Changes to a minibinder against a DUF305 protein

The target is a DUF305 domain-containing protein from Bacteroidota.

Target sequence: MKKIAFSVLMAATVVAFTNCNSNKTEDSKEMAEEQNEAKLDTTALEDDSEFAVAAADGGMMEVQLGELAKTNAANADVKKFGEMMVKDHSKASDELKALAAQKNITLPATLSDDKQKKYDDLAKKKGAEFDKAYISFMVDDHKEDISEFEEAAKDAKDPDVKAWAEGKLPTLKHHLEMAEAIDKKNK

Starting binder sequence: QSEKEIIKELLKILEFRRSEFYKFMDKLISKALKSGDEDLADFLQFIAFKILRPFNYAIQYLEKRLQ

A model of the two together, with the target as the first chain:
């Protein structure tokens, strides 16, 4: 009797909290954005935190897709490009984690739902089908990255975030050039 | 010559020199990447960050003082 009544009360309390809060369907990126909004809302860092969160989410995807290319790609240049993605974006992700910690910016720990979906879609492909889909996506992805990093390099309020974004642009542009060259060869 | 007038001139000089430094480093890093010298590219990116950072802090300080 007493144990059953206590268990029912605990279950009702948990359900009431989860039902009043829609966050149980949020991905890691959305959770990080909410935490940063709550703690940085009236500061210059809120917009910078949005850039940092997007960069962290994208960087994790680029590392994971680069690992996938080692196994699923057929083209040797695509495999080498994937190795470069793992190396360069892992280094950038470690730098960003350190920077975010210094600025009290929360970063996502796992991929957003849309990034996870893109990974899952590419993971189903192998050989030439993977090569074409992966490289085409990497061209579009790096164009978006360059646009976002150029915006942060221009408009970021935190001097360290601004300098970091500026410093990454040559590497991102080099990645795009490599991806475009491979894309043209595979047509 | 007012403090605000001096600060405006300092900002103009700092932003110009920062922009010139960034353009120079962008060229060097891009050249190192194209040559495949990853260690040099990493070094130059580190140096660029270390030098751009104090420019950014100085500019931010002076901009805040104008407010």
């Amino acid at each position: 009797m007493k144990k059953i009544a206590f268990s029912v009360l605990m279950a009702a309390t948990v359900v009431a909290f989860t039902n009043c809060n829609s966050n149980k369907t949020e991905d890691s990126k959305e959770m990080a954005e909410e935490q940063n909004e709550a703690k940085l809302d009236t500061t210059a860092l809120e917009d910078d935190s949005e850039f940092a969160v997007a960069a962290a989410d994208g960087g994790m995807m680029e590392v994971q897709l680069g690992e996938l290319a080692k196994t699923n790609a057929a083209n040797a240049d695509v495999k080498k490009f994937g190795e470069m993605m793992v190396k360069d974006h892992s280094k950038a992700s470690d730098e960003l984690k350190a920077l975010a910690a210094q600025k009290n910016i929360t970063l996502p720990a796992t991929l957003s739902d849309d990034k996870q979906k893109k990974y899952d879609d590419l993971a189903k492909k192998k050989g030439a089908e993977f090569d074409k889909a992966y490289i085409s996506f990497m061209v579009d992805d790096h164009k978006e990255d360059i646009s976002e990093f150029e915006e942060a390099a221009k408009d970021a309020k935190d001097p360290d975030v601004k300098a970091w974004a500026e410093g990454k642009l040559p590497t991102l542009k080099h990645h795009l050039e490599m991806a475009e060259a491979i894309d043209k060869k595979n047509k | 010559q007012s403090e605000k007038e001096i600060i405006k001139e300092l900002l103009k000089i700092l932003e110009f020199r920062r922009s010139e430094f960034y353009k120079f480093m962008d060229k060097l890093i891009s050249k190192a990447l194209k040559s495949g010298d990853e260690d040099l590219a990493d070094f130059l990116q580190f140096i660029a960050f270390k030098i751009l950072r104090p420019f950014n802090y100085a500019i931010q300080y002076l901009e805040k003082r104008l407010q």

Binding was never measured; all structures and outcomes here are computed predictions.

1. The starting binder has no reliable placement on the target, and so no contacts to read. How does it fare with p.Asp26Thr + p.Lys34Arg + p.Tyr57Arg + p.Gln60Tyr? Prediction: It ranks about level. Its placement is still uncertain, and the start remains the running best.

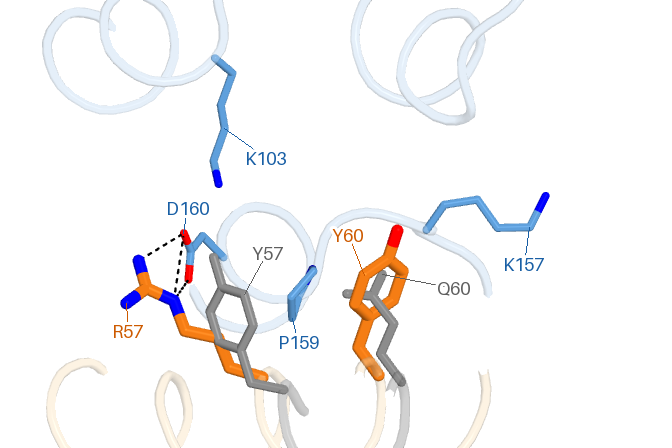
Binder changes p.Tyr57Arg + p.Gln60Tyr with target Pro159 and Asp160, old side chains in gray, new in orange and target residues in blue. Only one of the repeated predictions is pictured each time, with dashes for its possible hydrogen bonds; only those that persist from model to model count as bonds in the text.

2. Binder Tyr22, in the first helix, and Asn56, in the second, likewise have no assignable partners. What follows from p.Tyr22Ser + p.Asn56Tyr? Prediction: A large predicted gain makes this the running best, and both changes carry forward. Ser22 and Tyr56 hydrogen-bond to target Glu166, and Tyr56 lies against target Pro159, Lys162, Ala163 and Glu166. The ring may anchor the binder while the small serine makes room, but their contributions cannot be separated.

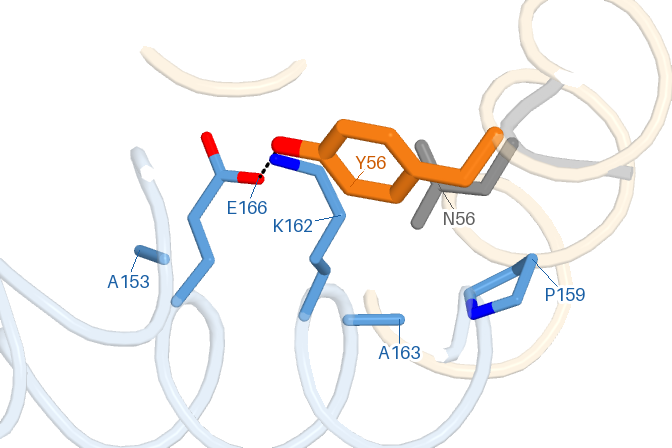
Binder p.Asn56Tyr with target Pro159, Lys162, Ala163 and Glu166.

3. Binder Arg18 forms a salt bridge with target Glu166, Phe49 rests on target Ala163 and Trp164, Tyr56 covers the patch just described, and Tyr57 meets target Lys103, Pro159 and Asp160. What does p.Arg18Ser + p.Phe49Gly + p.Tyr56Arg + p.Tyr57Leu do? Prediction: The design ranks far below the running best and cannot be placed reliably. Stripping out the aromatic rings probably removes much of the packing surface.

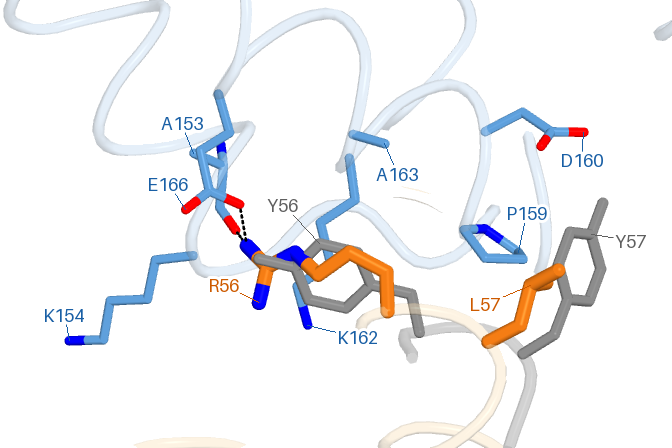
Binder p.Tyr56Arg + p.Tyr57Leu with target Pro159, Asp160 and Glu166.

4. Binder Leu33 touches target His174 and Asp42 touches target Lys91, while Glu38 and Arg53 form salt bridges with target Lys87 and Asp160, respectively. Where does p.Leu33Thr + p.Glu38Gln + p.Asp42Tyr + p.Arg53Tyr land? Prediction: It comes out far behind, without a dependable position on the target. Lost charge pairing is a plausible cause, though no single change can be blamed.

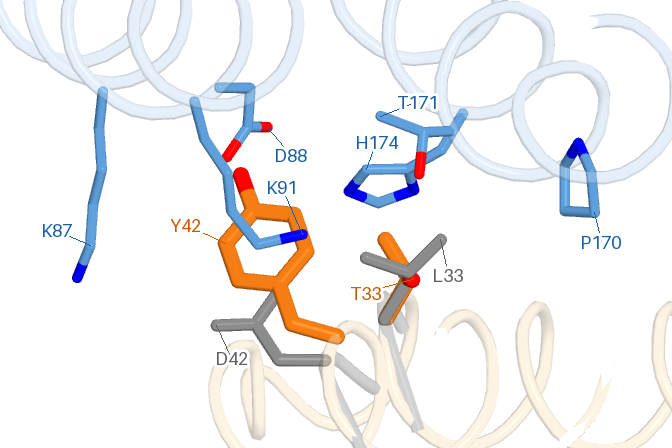
Binder p.Asp42Tyr + p.Leu33Thr, overlaid on the earlier pose, with target Lys91 and His174.

5. Binder Leu52, in the second helix, sits against target Ala163 and Glu166. What is the effect of p.Leu52Asp? Prediction: The predicted loss is large, and the binder's placement becomes uncertain. Aspartate likely gives up nonpolar packing while bringing a negative charge close to target Glu166.

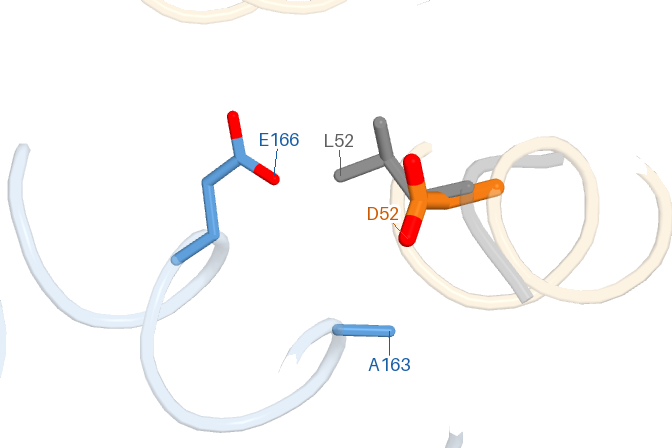
Binder p.Leu52Asp, overlaid on the earlier pose, with target Ala163 and Glu166.

6. Binder Gln45 hydrogen-bonds to target Lys168 and Thr171; Gln60 hydrogen-bonds to the backbone of target Lys157 and touches target Pro159. How does p.Gln45Ala + p.Gln60Tyr compare? Prediction: It ranks lower than the running best. Ala45 makes no lasting contact, and Tyr60 keeps only the proline. Binder Phe49 and Arg53 also lose packing against target Trp164 and Asp160. The missing hydrogen bonds may contribute, alanine having no polar group to offer.

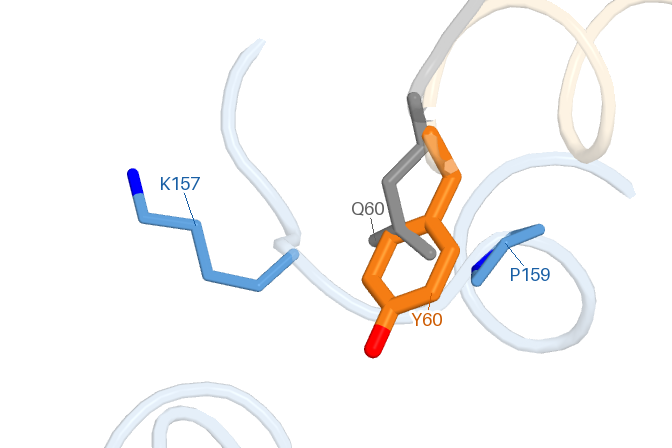
Binder p.Gln60Tyr with target Lys157 and Pro159.

7. What if the same hydrogen-bonding glutamines undergo p.Gln45Tyr + p.Gln60Trp? Prediction: This round ranks far worse. Tyr45 leans on target Gly167 and Lys168, and Trp60 on target Pro159, while binder Glu38 loses its packing against target Lys87. Aromatic bulk seems a poor substitute for polar contacts at one or both positions.

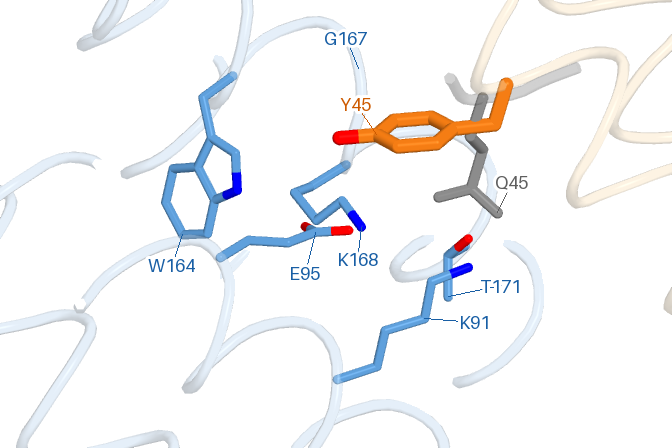
Binder p.Gln45Tyr with target Gly167, Lys168 and Thr171.

8. Binder Arg18 and Tyr56 both bond to target Glu166, whereas Ser35 and Lys50 have no regular partners. What comes of p.Arg18Ser + p.Ser35Ala + p.Lys50Gln + p.Tyr56Phe? Prediction: The result is a predicted loss. Of the new residues, only Phe56 holds contact, with target Pro159, Lys162 and Ala163. Binder Ser22 and Leu33 gain packing, but target Glu166 loses the salt bridge and the tyrosine's hydrogen bond, and now lies near the like-charged binder Asp26. That poorer setting for the glutamate may explain the drop.

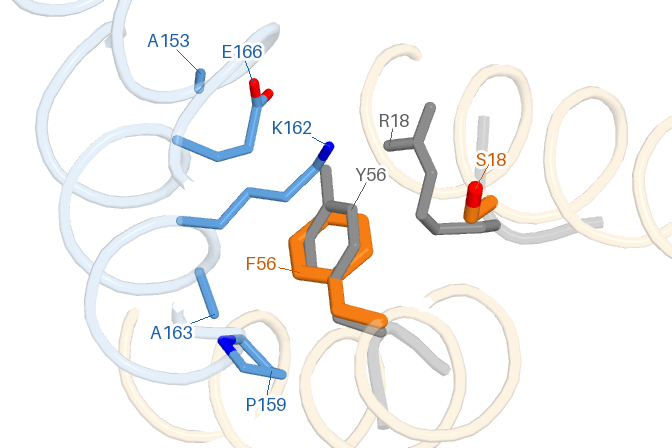
Binder p.Tyr56Phe + p.Arg18Ser with target Pro159, Ala163 and Glu166.

9. Binder Glu38 pairs with target Lys87, and Arg53 with target Asp160. How does p.Glu38Ile + p.Arg53Ser rank? Prediction: Far lower, with no trustworthy placement. Neither replacement is charged, suggesting that at least one of these pairings helps position the second helix.

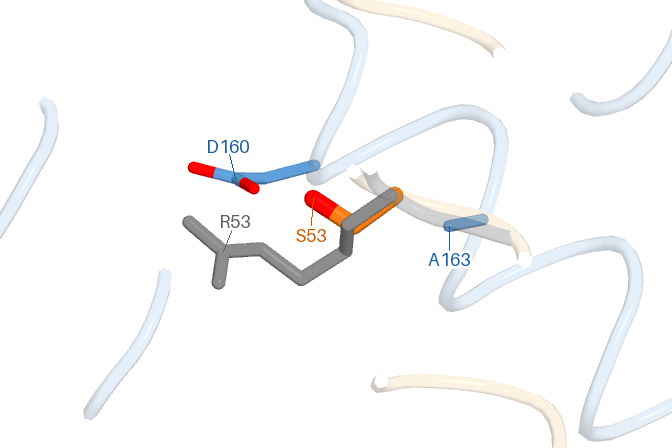
Binder p.Arg53Ser, overlaid on the earlier pose, with target Asp160 and Ala163.

10. Binder Lys34 grazes target His174 and Glu177, and Glu38 has its bridge to target Lys87. What happens with p.Lys34Arg + p.Glu38His? Prediction: The ranking is essentially unchanged, and the running best stays. Arg34 is as marginal as the lysine, and His38 only brushes target Lys87. That bridge appears dispensable, which points to binder Arg53 in round 9, although isoleucine at 38 could carry its own cost.

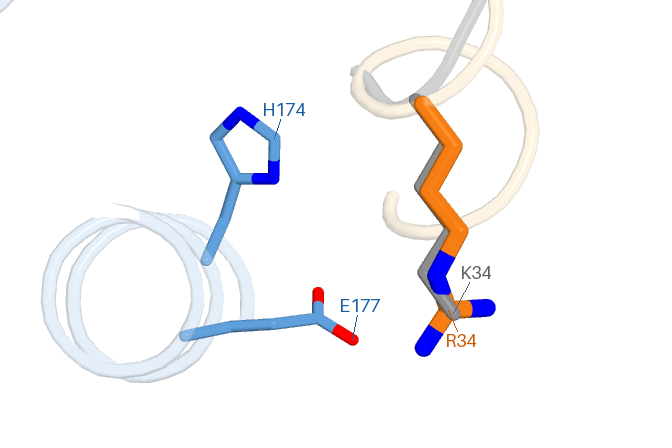
Binder p.Lys34Arg with target His174 and Glu177.

11. Binder Tyr57 hydrogen-bonds to target Lys103 and Asp160 and lies over target Pro159 and Asp160. What does p.Tyr57Arg bring? Prediction: The variant comes out behind. Arg57 keeps the proline contact and forms a salt bridge with target Asp160, but the bond to target Lys103 is gone. Tyrosine probably suits this mixed patch because it combines a flat ring with a hydroxyl that can partner either charge.

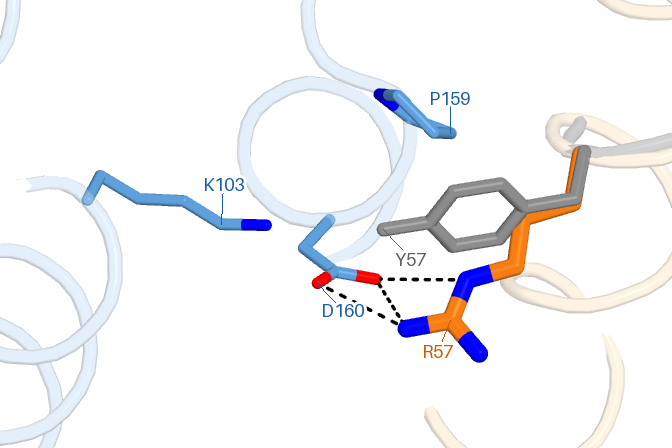
Binder p.Tyr57Arg with target Lys103, Pro159 and Asp160.

12. Binder Ile29 touches target Pro170, Ser30 has no consistent partner, Glu38 pairs with target Lys87, and Leu52 meets target Ala163 and Glu166. How does p.Ile29Leu + p.Ser30Phe + p.Glu38Arg + p.Leu52Val fare? Prediction: It ranks worse. Leu29 keeps the proline, Phe30 reaches target Lys173, His174 and Glu177, Arg38 bridges to target Asp88, and binder Gln45 gains hydrogen bonds. Val52 retains only target Ala163. Its shorter reach may matter, but the contacts do not clearly explain the result.

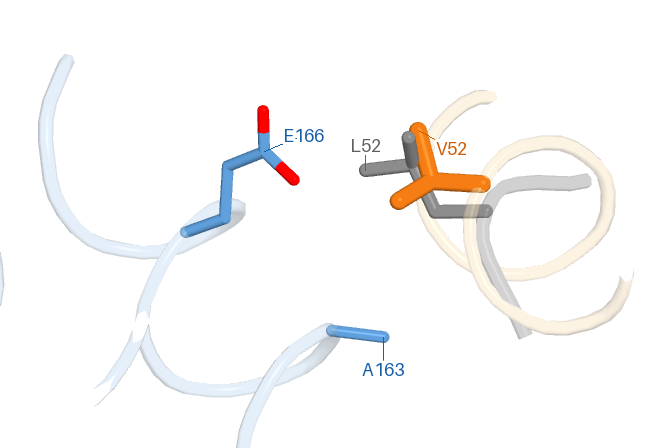
Binder p.Leu52Val with target Ala163 and Glu166.

13. Starting again from binder Glu38 on target Lys87 and Leu52 on target Ala163 and Glu166, what does p.Glu38Gln + p.Leu52Asn yield? Prediction: A predicted loss. Gln38 merely skims target Lys87 and Asp88, and Asn52 scarcely reaches target Glu166. Since position 38 tolerates losing its bridge in round 10, the missing leucine packing is the likelier cause.

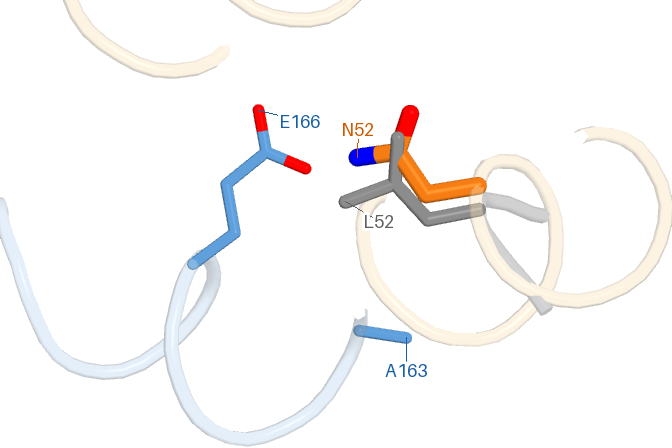
Binder p.Leu52Asn with target Ala163 and Glu166.

14. Binder Leu40 has no stable contact, while Gln45 hydrogen-bonds to target Lys168 and Thr171, Tyr57 to target Lys103 and Asp160, and Gln60 to target Lys157. Where does p.Leu40Glu + p.Gln45Lys + p.Tyr57Arg + p.Gln60Tyr come out? Prediction: Far behind the running best. Glu40 finds no partner, Lys45 keeps only target Thr171, and Arg57 and Tyr60 behave as in rounds 11 and 6. Binder Arg53 loses its bridge to target Asp160. The arginines may compete for that aspartate, and nearby target lysines may repel Lys45.

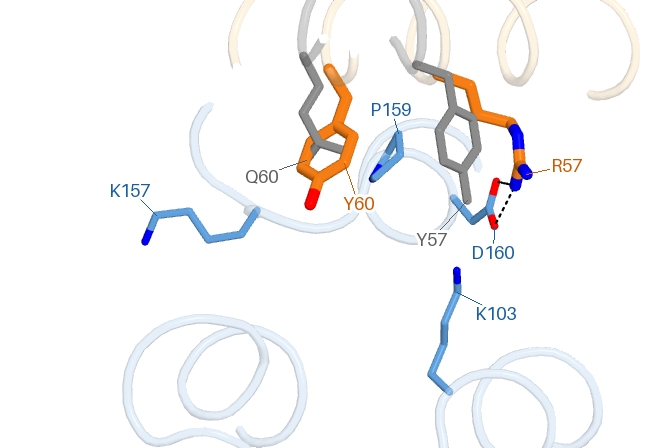
Binder p.Tyr57Arg + p.Gln60Tyr with target Lys103, Lys157, Pro159 and Asp160.

15. With binder Gln45 hydrogen-bonded to target Lys168 and Thr171, what is the effect of p.Gln45Glu? Prediction: The design ranks higher and becomes the running best, carrying Glu45 forward. The glutamate forms salt bridges with target Lys91 and Lys168 and rests against the latter, although binder Arg53 loses packing on target Asp160. This change stands alone, and it probably helps by adding a complementary charge with almost no difference in shape.

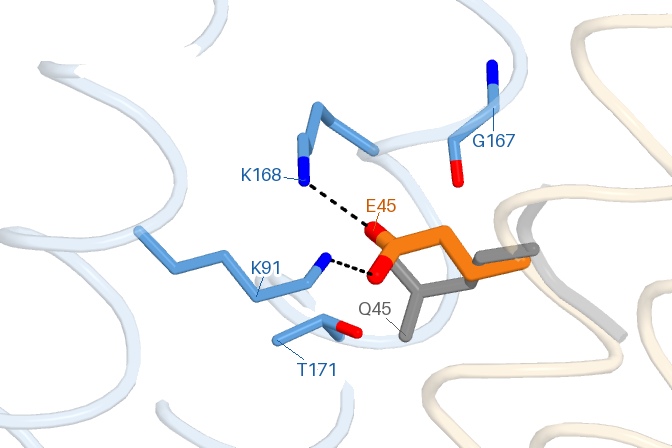
Binder p.Gln45Glu with target Lys91, Lys168 and Thr171.

16. Binder Gln1 and Ala48 lack regular partners, Asp26 rests on target Pro170, and Gln60 meets target Pro159 and the Lys157 backbone. How does p.Gln1Met + p.Asp26Ser + p.Ala48His + p.Gln60His compare? Prediction: It comes out ahead, and all four changes enter the running best. His48 lies against target Pro170, which Ser26 only grazes; His60 keeps just target Pro159, and Met1 stays unengaged. Binder Lys34 gains a bridge to target Glu177, while binder Glu38 loses its bridge and Asp42 and Arg53 shed some packing. The new ring contact or the removal of an acid near target Glu166 could help, but neither is isolated.

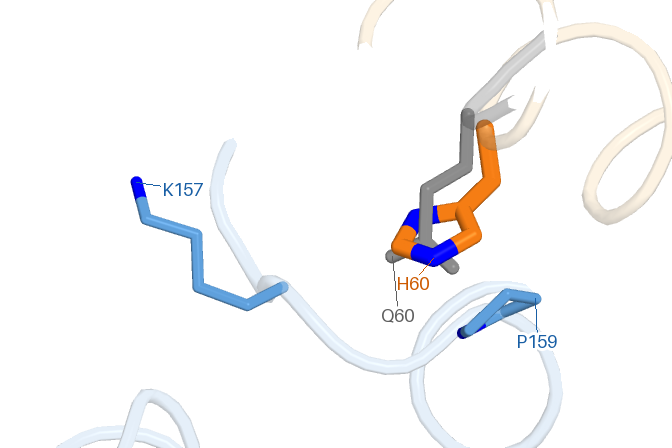
Binder p.Gln60His with target Lys157 and Pro159.

17. Binder Arg18 and Lys34 bridge to target Glu166 and Glu177, respectively, Ile29 touches target Pro170, and Tyr57 covers target Pro159 and Asp160. What follows from p.Arg18Asn + p.Ile29Trp + p.Lys34Val + p.Tyr57Lys? Prediction: A large predicted loss, with the binder no longer reliably placed. Lost salt bridges, the missing tyrosine ring and crowding by tryptophan are all possible causes.

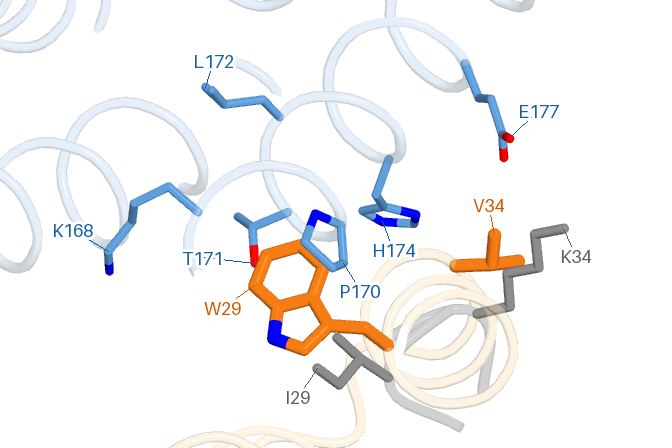
Binder p.Ile29Trp + p.Lys34Val, overlaid on the earlier pose, with target Pro170, His174 and Glu177.

The overall best is the round 16 design, which combines the changes of rounds 2, 15 and 16. It ranks far higher than the start, and its interface is predicted with confidence.

Final binder sequence: MSEKEIIKELLKILEFRRSEFSKFMSKLISKALKSGDEDLADFLEFIHFKILRPFYYAIHYLEKRLQ

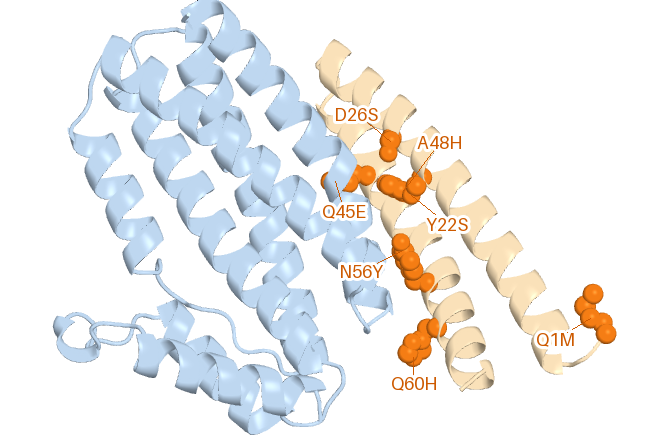
The final complex, with the target pale blue, the binder pale orange and side chains that differ from the start as orange spheres.

The predictions favor a second binder helix that lays nonpolar and aromatic side chains over target Pro159, Ala163 and Trp164: phenylalanine at 49, leucine at 52 and tyrosines at 56 and 57. Single changes support Leu52 and Tyr57 directly; the others rest on combined changes. Binder Ile29 and His48 extend the packing to target Pro170, and Leu33 to target His174.

Around this core, they favor matching charges and hydrogen bonds. Binder Arg18, Ser22 and Tyr56 surround target Glu166, Arg53 pairs with target Asp160, and acids at binder 42 and 45 face target Lys87, Lys91 and Lys168. Glutamate at 45 is favored even with target Glu95 nearby, while the charge at binder 38 seems less important.

The predictions disfavor shorter or polar residues at binder 52 and arginine at 57. Combinations that remove Arg18 or Arg53, or put alanine, tyrosine or lysine at 45, also rank lower.